# Nanobody substitutions against a bacterial transglycosylase SLT domain-containing protein

Target, a bacterial transglycosylase SLT domain-containing protein: MKKVFFAAFFLSASMLPGVSSAFCFDQAGLYYNIPADLLRSIARVESNHNPAAVNRNKNGTMDYGLMQVNSRWARELGERWAYIHDPCYNVTVGAWILSRCFSRYGYAWEAVGCYNTGRADGARTRSYVKKVIDAMNSKDGSGRDGRP

Starting nanobody, numbered sequentially along the chain: QVQLQESGGGLVQAGGSLRLSCAASGGQSIFLVMGWFRQAPGKEREFVAASLAYSGKTYYADSVRGRFTISRDNAKNTVYLEMNSLKPEDTAVYYCAADRPPDPDDPDEQGYDFWGQGTQVTVSS

This is the structural model for those sequences.
Amino acid sequence: MKKVFFAAFFLSASMLPGVSSAFCFDQAGLYYNIPADLLRSIARVESNHNPAAVNRNKNGTMDYGLMQVNSRWARELGERWAYIHDPCYNVTVGAWILSRCFSRYGYAWEAVGCYNTGRADGARTRSYVKKVIDAMNSKDGSGRDGRP
Amino acid sequence: QVQLQESGGGLVQAGGSLRLSCAASGGQSIFLVMGWFRQAPGKEREFVAASLAYSGKTYYADSVRGRFTISRDNAKNTVYLEMNSLKPEDTAVYYCAADRPPDPDDPDEQGYDFWGQGTQVTVSS
């Protein structure tokens, strides 16, 4: 009989350096009281975890990084906008934006949709929420009980 | 109330070195970015260097790259600027700045810069 040693080591696998520290999902989630897996799932939907992602919107604004932070926030971030391509900074700003949605609409899935659409209602918001839920379910097999 | 306190400024000959320190006190927040700006007489304040808390990545203005080194101690909420090969053009008031994530208890408040009162660096020719 072997192997309590290997089982204990496998239980520690979630502590591998590349999982949380590189992009700061755990740290941003802790600061804003947002589940880190929710932030990871949003980043999956937004950029497929590509920290170099850049996309142009029809209105001329740009979306940057892991969380696809929109350039409309450049005015509020000021000189700090220069850091938006940093993976950790990008995730932290994205978490802050999501926390504003939770403040406006409550801790609910429609507030998660607000991250993408700016609104808590509508077909685009519901479509976005479904993508985030699907990403959370495919990642670790767990779903949320009607709550993020 | 958060306070930023700079120290380590002074008069130095060209080619010399100084080390600036900036300690944050009066809060329990971790600052996402801490860094340095400077303002020479008659000029606009300009960026010098920044250090990100979590990734440890550093950023430098082109005018100081290779001569200045920023470092930080997150446990003390303190940032340091090692200034080497100083030039008369580096003469300025140096300001510490900190950027923390917005307060989660007031999510409409944006995480904004906190600024120290500045420390004079004078580089004689």
């Amino acid at each position: 009989m072997k192997k309590v040693f290997f089982a204990a080591f496998f239980l520690s696998a979630s502590m591998l350096p590349g999982v949380s520290s590189a992009f700061c999902f755990d740290q941003a989630g802790l600061y804003y009281n947002i589940p880190a897996d929710l932030l990871r799932s949003i980043a999956r939907v937004e950029s497929n975890h590509n920290p170099a992602a850049v996309n142009r919107n029809k209105n001329g604004t740009m979306d940057y990084g892991l969380m696809q932070v929109n350039s409309r926030w450049a005015r509020e971030l000021g000189e700090r906008w220069a850091y938006i391509h940093d993976p950790c900074y990008n995730v932290t700003v994205g978490a802050w934006i999501l926390s504003r949605c939770f403040s406006r609409y409550g801790y609910a899935w429609e507030a998660v949709g607000c991250y993408n659409t700016g609104r808590a209602d509508g077909a685009r918001t519901r479509s976005y929420v479904k993508k985030v839920i699907d990403a959370m379910n495919s990642k670790d097999g767990s779903g949320r009980d009607g709550r993020p | 109330q958060v306070q930023l306190q700079e120290s380590g400024g002074g008069l130095v000959q060209a080619g010399g070195s100084l080390r600036l320190s900036c300690a944050a006190s009066g809060g329990q927040s971790i600052f996402l970015v801490m860094g340095w700006f400077r303002q020479a007489p008659g000029k606009e304040r300009e960026f010098v260097a920044a250090s990100l808390a979590y990734s440890g990545k550093t950023y430098y203005a082109d005018s100081v790259r290779g001569r200045f080194t920023i470092s930080r101690d997150n446990a003390k909420n303190t940032v340091y600027l090692e200034m080497n090969s100083l030039k008369p053009e580096d003469t300025a008031v140096y300001y510490c700045a900190a950027d923390r994530p917005p307060d989660p208890d007031d999510p409409d408040e944006q995480g904004y810069d906190f600024w120290g009162q500045g420390t004079q660096v004078t580089v004689s020719s």

All structures are predicted, and effects on binding are computed from those models rather than measured.

## Step 1

R100V/P101M/E109M/D113L, in the binder's CDR3, is predicted to weaken binding. Three charged residues and a proline become hydrophobic side chains. Neither the starting design nor the variant docks reliably, so contacts cannot explain the difference. The starting design remains the template for further substitutions.

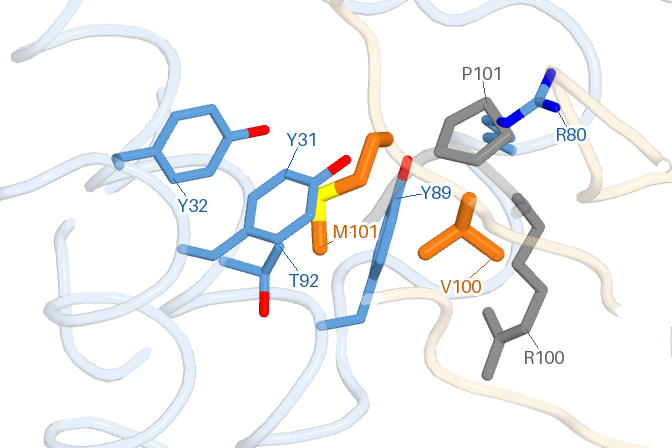
P101M and R100V near target Y31, Y32, R80, Y89 and T92, with old side chains gray, new ones orange and target residues blue. Throughout, dashed lines are the polar contacts of just the one model drawn; the text follows the consensus of the predictions, so the two can differ.

## Step 2

Y59N/R100V/P107H is a poorer predicted binder than the template. It removes an aromatic ring from CDR2 and a charge and a proline from CDR3. The binding mode remains unresolved, and the variant is dropped.

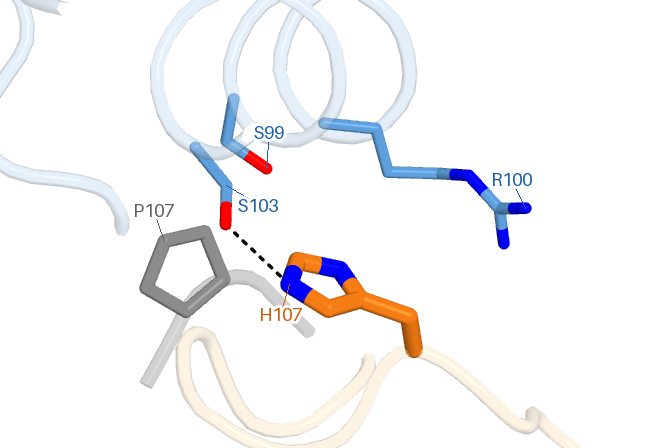
P107H near target S99, R100 and S103, with the old binder overlaid on the new pose.

## Step 3

With Y59W/D99N/R100F/P107I, predicted binding is weaker. A larger CDR2 ring and a less charged, more hydrophobic CDR3 still give no dependable placement, and the template stays. Every variant so far replaces binder R100, but never alone, so its role is uncertain.

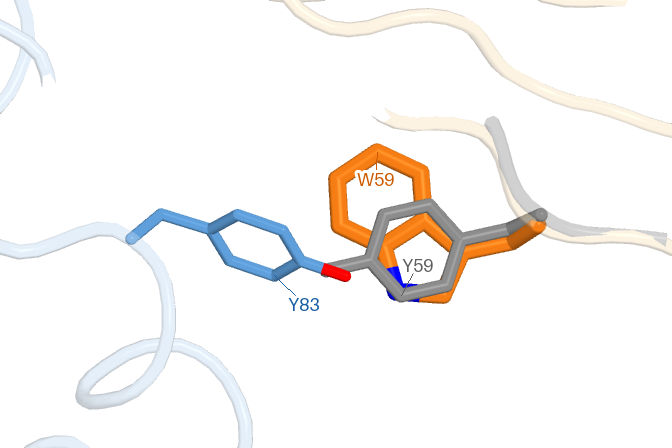
Y59W near target Y83, with the old binder overlaid on the new pose.

## Step 4

S29P/Y59F/D113A is predicted to strengthen binding and becomes the template. The nanobody now has a defined position, with F59 in CDR2 resting against the ring of target Y83. Neither P29 in CDR1 nor A113 in CDR3 makes a consistent target contact. They may act through loop shape or charge, and the gain cannot be assigned to one substitution.

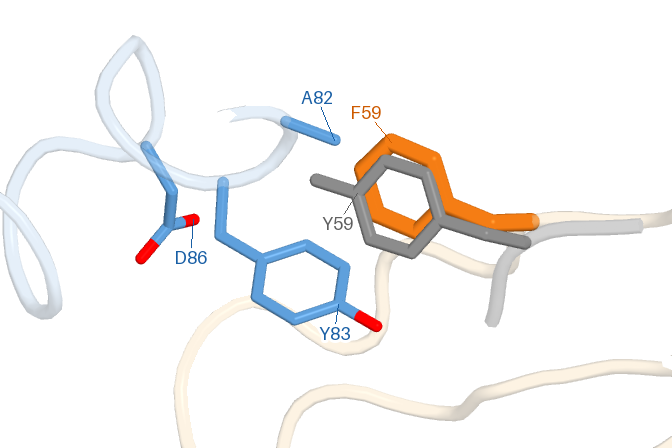
Y59F beside target A82, Y83 and D86.

## Step 5

I30L/V33I/S55H is a much poorer predicted binder and is discarded. In the template, I30 has no stable contact, V33 in CDR1 sits against target Y83 and Y89, and S55 in CDR2 hydrogen-bonds to target D86. The variant loses its defined pose. Isoleucine may crowd the tyrosines, and histidine may be too large to reproduce serine's bond.

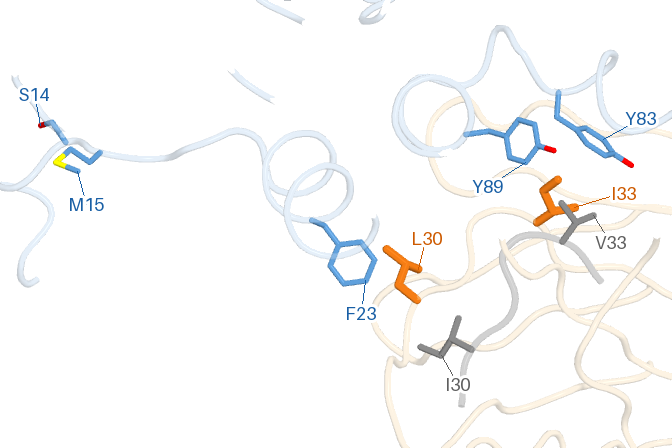
V33I and I30L with target S14, M15, F23, Y83 and Y89.

## Step 6

Predicted binding is far weaker with Y54V/D99Y/P104Y/Y112I, so the template stays. Binder Y54 lay against target C24, Q27 and C88. In CDR3, D99 formed a salt bridge with target R80 and a hydrogen bond to Y89, P104 contacted target W96 and S99, and Y112 hydrogen-bonded to target Y83. The variant cannot be placed reliably. Losing the charge pair is one plausible cause among four simultaneous changes.

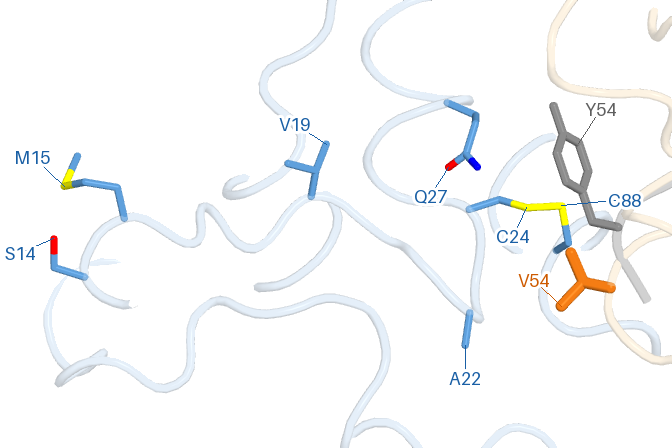
Y54V with target S14, M15, V19, A22, C24, Q27 and C88.

## Step 7

K57S/F59Y/P101F is predicted to weaken binding and is not kept. In CDR2, S57 gains a hydrogen bond to target D86, where lysine had no consistent contact. Y59 keeps the Y83 contact and also bonds to D86. F101 meets the same target residues as proline did (Y31, Y32 and T92), and the binder's G111 backbone gains a bond to target R80. These added contacts do not account for the decline.

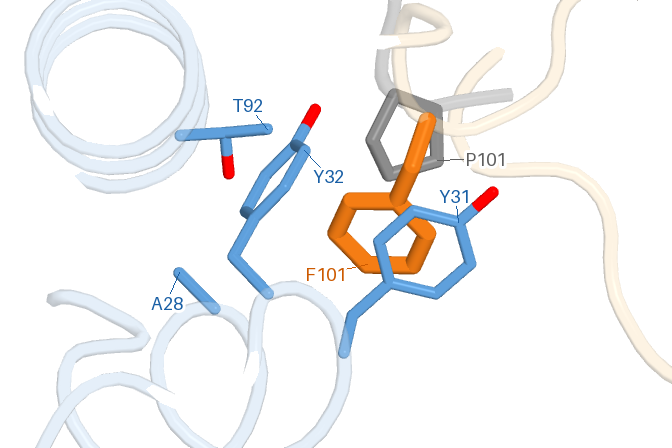
P101F beside target A28, Y31, Y32 and T92.

## Step 8

Y54G/F59Y/D108P/Y112P is a much better predicted binder and becomes the template. The pose shifts. G54 gives up tyrosine's contacts with target C24, Q27 and C88, and its backbone hydrogen-bonds to D86. Binder I30 now meets target C24 and C88, and binder P29 reaches target L30. Y59 stays against target Y83, while V33 loses target Y89.

In CDR3, P108 lies against target E76, L77 and W96, where aspartate made no lasting contact. P112 only grazes target R80, and the bond from Y112 to Y83 is gone. Removing the ring at 54 may let CDR2 settle closer, and proline may suit the largely nonpolar L77/W96 patch better than a carboxylate. Neither effect is isolated.

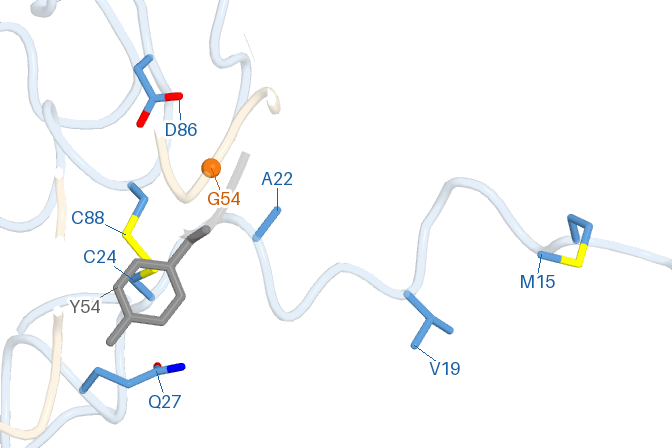
Y54G with target M15, V19, A22, C24, Q27, D86 and C88.

## Step 9

L32R/V33N/P102R/E109F is predicted to weaken binding sharply and is dropped. In CDR1, L32 covered target C88, Y89 and T92, and V33 met Y83. In CDR3, P102 lay against target W96, and the backbones of P102 and E109 bonded to target Y32 and R80, respectively. No reliable pose remains, possibly because charged or polar groups replace three side chains on largely hydrophobic surfaces.

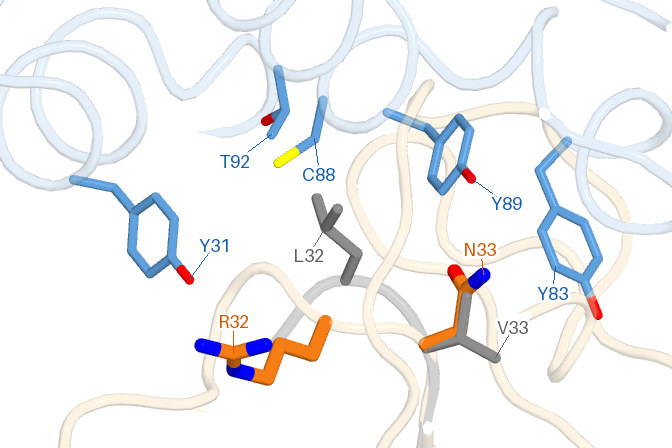
L32R and V33N overlaid on the earlier pose, with target Y31, Y83, C88, Y89 and T92.

## Step 10

With G56M/P102Q/P104T, predicted binding is much weaker, and the template is unchanged. Binder G56 only skimmed target D86. P102 engaged target Y32 and W96, while P104 contacted target S99 and R100, bonding to the latter through its backbone. Docking becomes uncertain. Methionine may strain the CDR2 turn, and two polar replacements may remove useful nonpolar contact from CDR3.

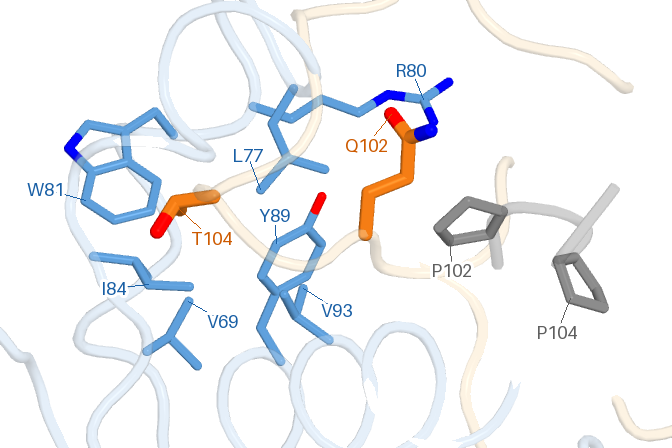
P104T and P102Q overlaid on the earlier pose, with target V69, L77, R80, W81, I84, Y89 and V93.

## Step 11

L52I/P101F/P102I is a better predicted binder and is carried forward. In CDR2, I52 keeps target Y83 and D86 and adds C88. F101 loses proline's backbone bond to target Y31 but extends its contacts from Y31, Y32 and T92 to Q27 and A28. I102 retains the Y32 backbone bond and the W96 contact, and adds target R80.

The pose shifts again. Binder V33 regains target Y89, and framework F37 and R45 reach target E79, the arginine through a salt bridge. Binder P29 loses target L30 and Y31, and I30 loses C24. Broader hydrophobic coverage may explain the gain, although P101F also appeared in the weaker step 7 variant, so any benefit may depend on context.

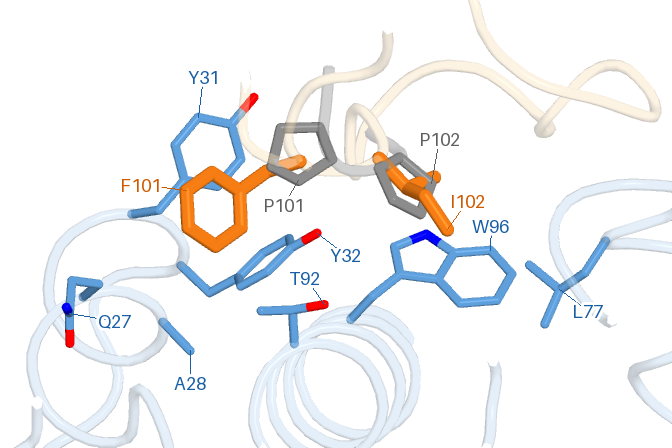
P101F and P102I with target Q27, A28, Y31, Y32, L77, T92 and W96.

## Step 12

Y59R/D99E/Q110L/G111A is a far poorer predicted binder and is not adopted. The nanobody takes a different pose. Y59 had contacted target H85 and hydrogen-bonded to D86, whereas R59 merely brushes target F9 and S12. E99 preserves the salt bridge to target R80 and touches F6. L110 and A111 lose the hydrogen bonds to the target's R75 backbone and to R80, respectively. The salt bridge alone appears insufficient to hold the template's arrangement.

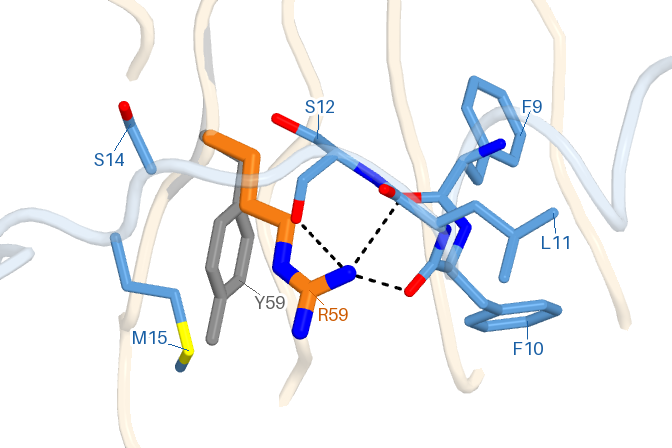
Y59R near target F9, F10, L11, S12, S14 and M15, with the old binder overlaid on the new pose.

## Step 13

E109K/Q110E/P112R is predicted to weaken binding greatly, leaving the template in place. In CDR3, the E109 backbone bonded to target R80, Q110 bonded to the target's R75 backbone, and P112 lightly touched target E79, R80 and Y83. The variant has no settled pose. Two new positive charges near R80 may be repelled.

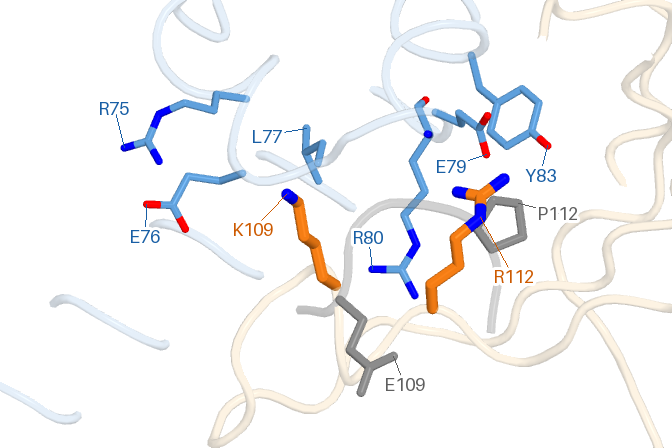
P112R and E109K with target R75, E76, L77, E79, R80 and Y83.

## Step 14

Predicted binding is far weaker for A53S/D106E/P112Y, which is discarded. Binder A53 and D106 had no consistent target contacts and P112 only marginal ones, so lost contacts hardly explain why the pose becomes uncertain. Tyrosine at 112 was accommodated in step 4 but may no longer fit after the pose shifts.

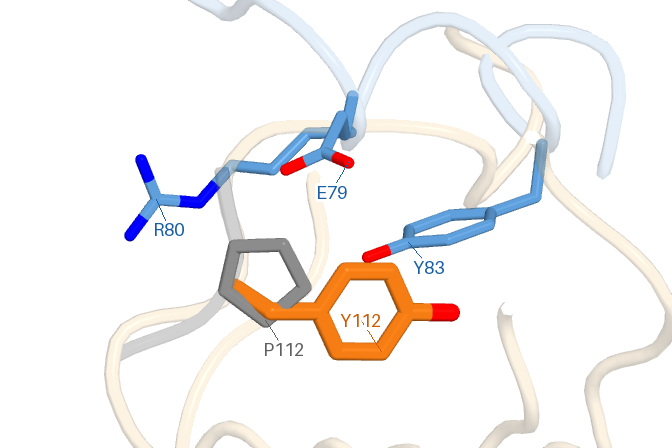
P112Y overlaid on the earlier pose, with target E79, R80 and Y83.

## Step 15

L32I/G111D/P112Y is a much poorer predicted binder, and the template stays. L32 rested on target Y89, and the G111 backbone bonded to target R80. The variant does not dock reliably. Aspartate could pair with arginine, but it may disfavor the backbone shape that glycine allows. P112Y again accompanies a large decline, though it is never tested alone.

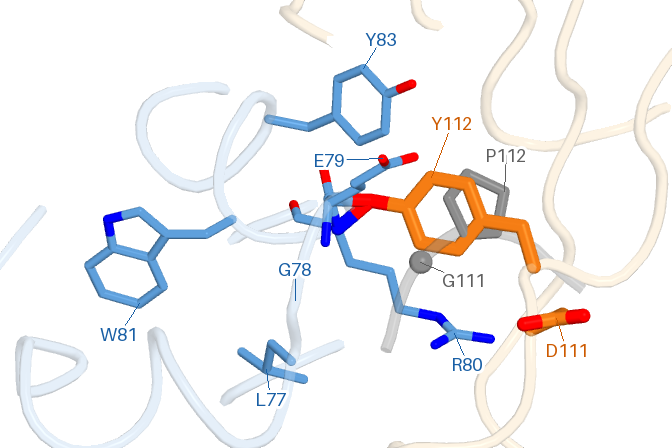
P112Y and G111D with target L77, G78, E79, R80, W81 and Y83.

## Step 16

S55G/D99N/D103E is predicted to weaken binding substantially and is dropped. Glycine lacks the hydroxyl with which S55 can bond to target D86, and asparagine cannot form D99's salt bridge to target R80. Binder D103 only grazed target Y31 and W96. The pose becomes unreliable, plausibly because two polar anchors are removed together.

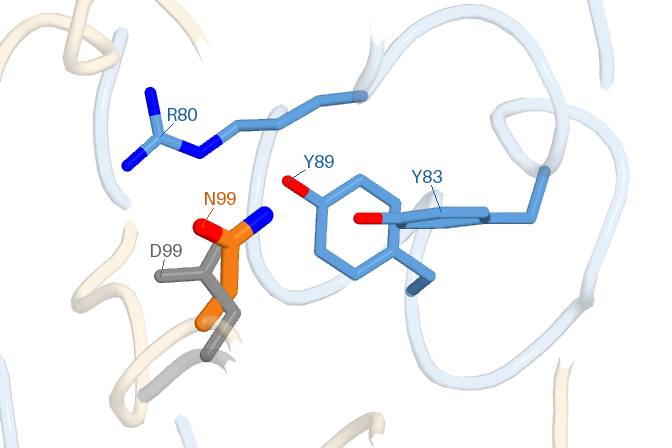
D99N overlaid on the earlier pose, with target R80, Y83 and Y89.

## Final design

The best design is the step 11 template, a much better predicted binder than the start, with a confidently modelled interface. It carries S29P/L52I/Y54G/P101F/P102I/D108P/Y112P/D113A, and position 59 has returned to tyrosine.

Final sequence: QVQLQESGGGLVQAGGSLRLSCAASGGQPIFLVMGWFRQAPGKEREFVAASIAGSGKTYYADSVRGRFTISRDNAKNTVYLEMNSLKPEDTAVYYCAADRFIDPDDPPEQGPAFWGQGTQVTVSS

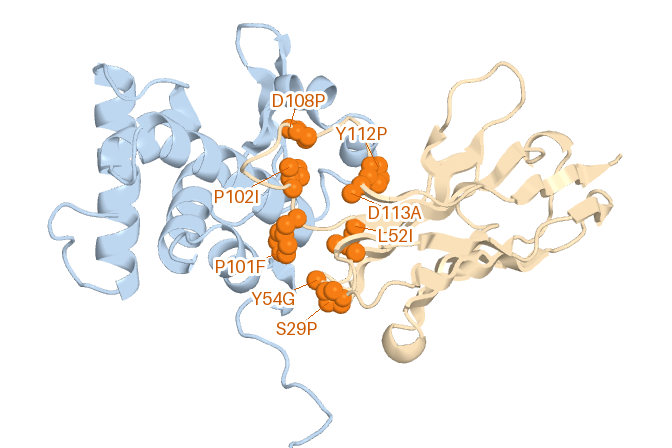
The final complex, with the target pale blue, the binder pale orange and side chains that differ from the start as orange spheres.

## What the predictions favor

The predictions favor hydrophobic side chains against the target's aromatic residues. Binder L32, V33, A50 and I52 cover target Y83 and Y89. F101, I102 and P104 meet target Y31 and Y32, while I102 and P108 contact target W96.

Polar anchors complete the interface. Target R80 takes a salt bridge from binder D99 and backbone bonds from E109 and G111, and Q110 bonds to the target's R75 backbone. Target D86 pairs with the hydroxyl-bearing S55 and Y59. Target E79 is met by framework R45, F37 and W115.

The favored designs also have glycine at binder position 54 and proline at 112. The models argue against polar or charged replacements at 32, 33 and 102, loss of the acid at 99 or the hydroxyl at 55, and added positive charge near target R80. Because every step combined substitutions, these preferences are inferences about individual positions.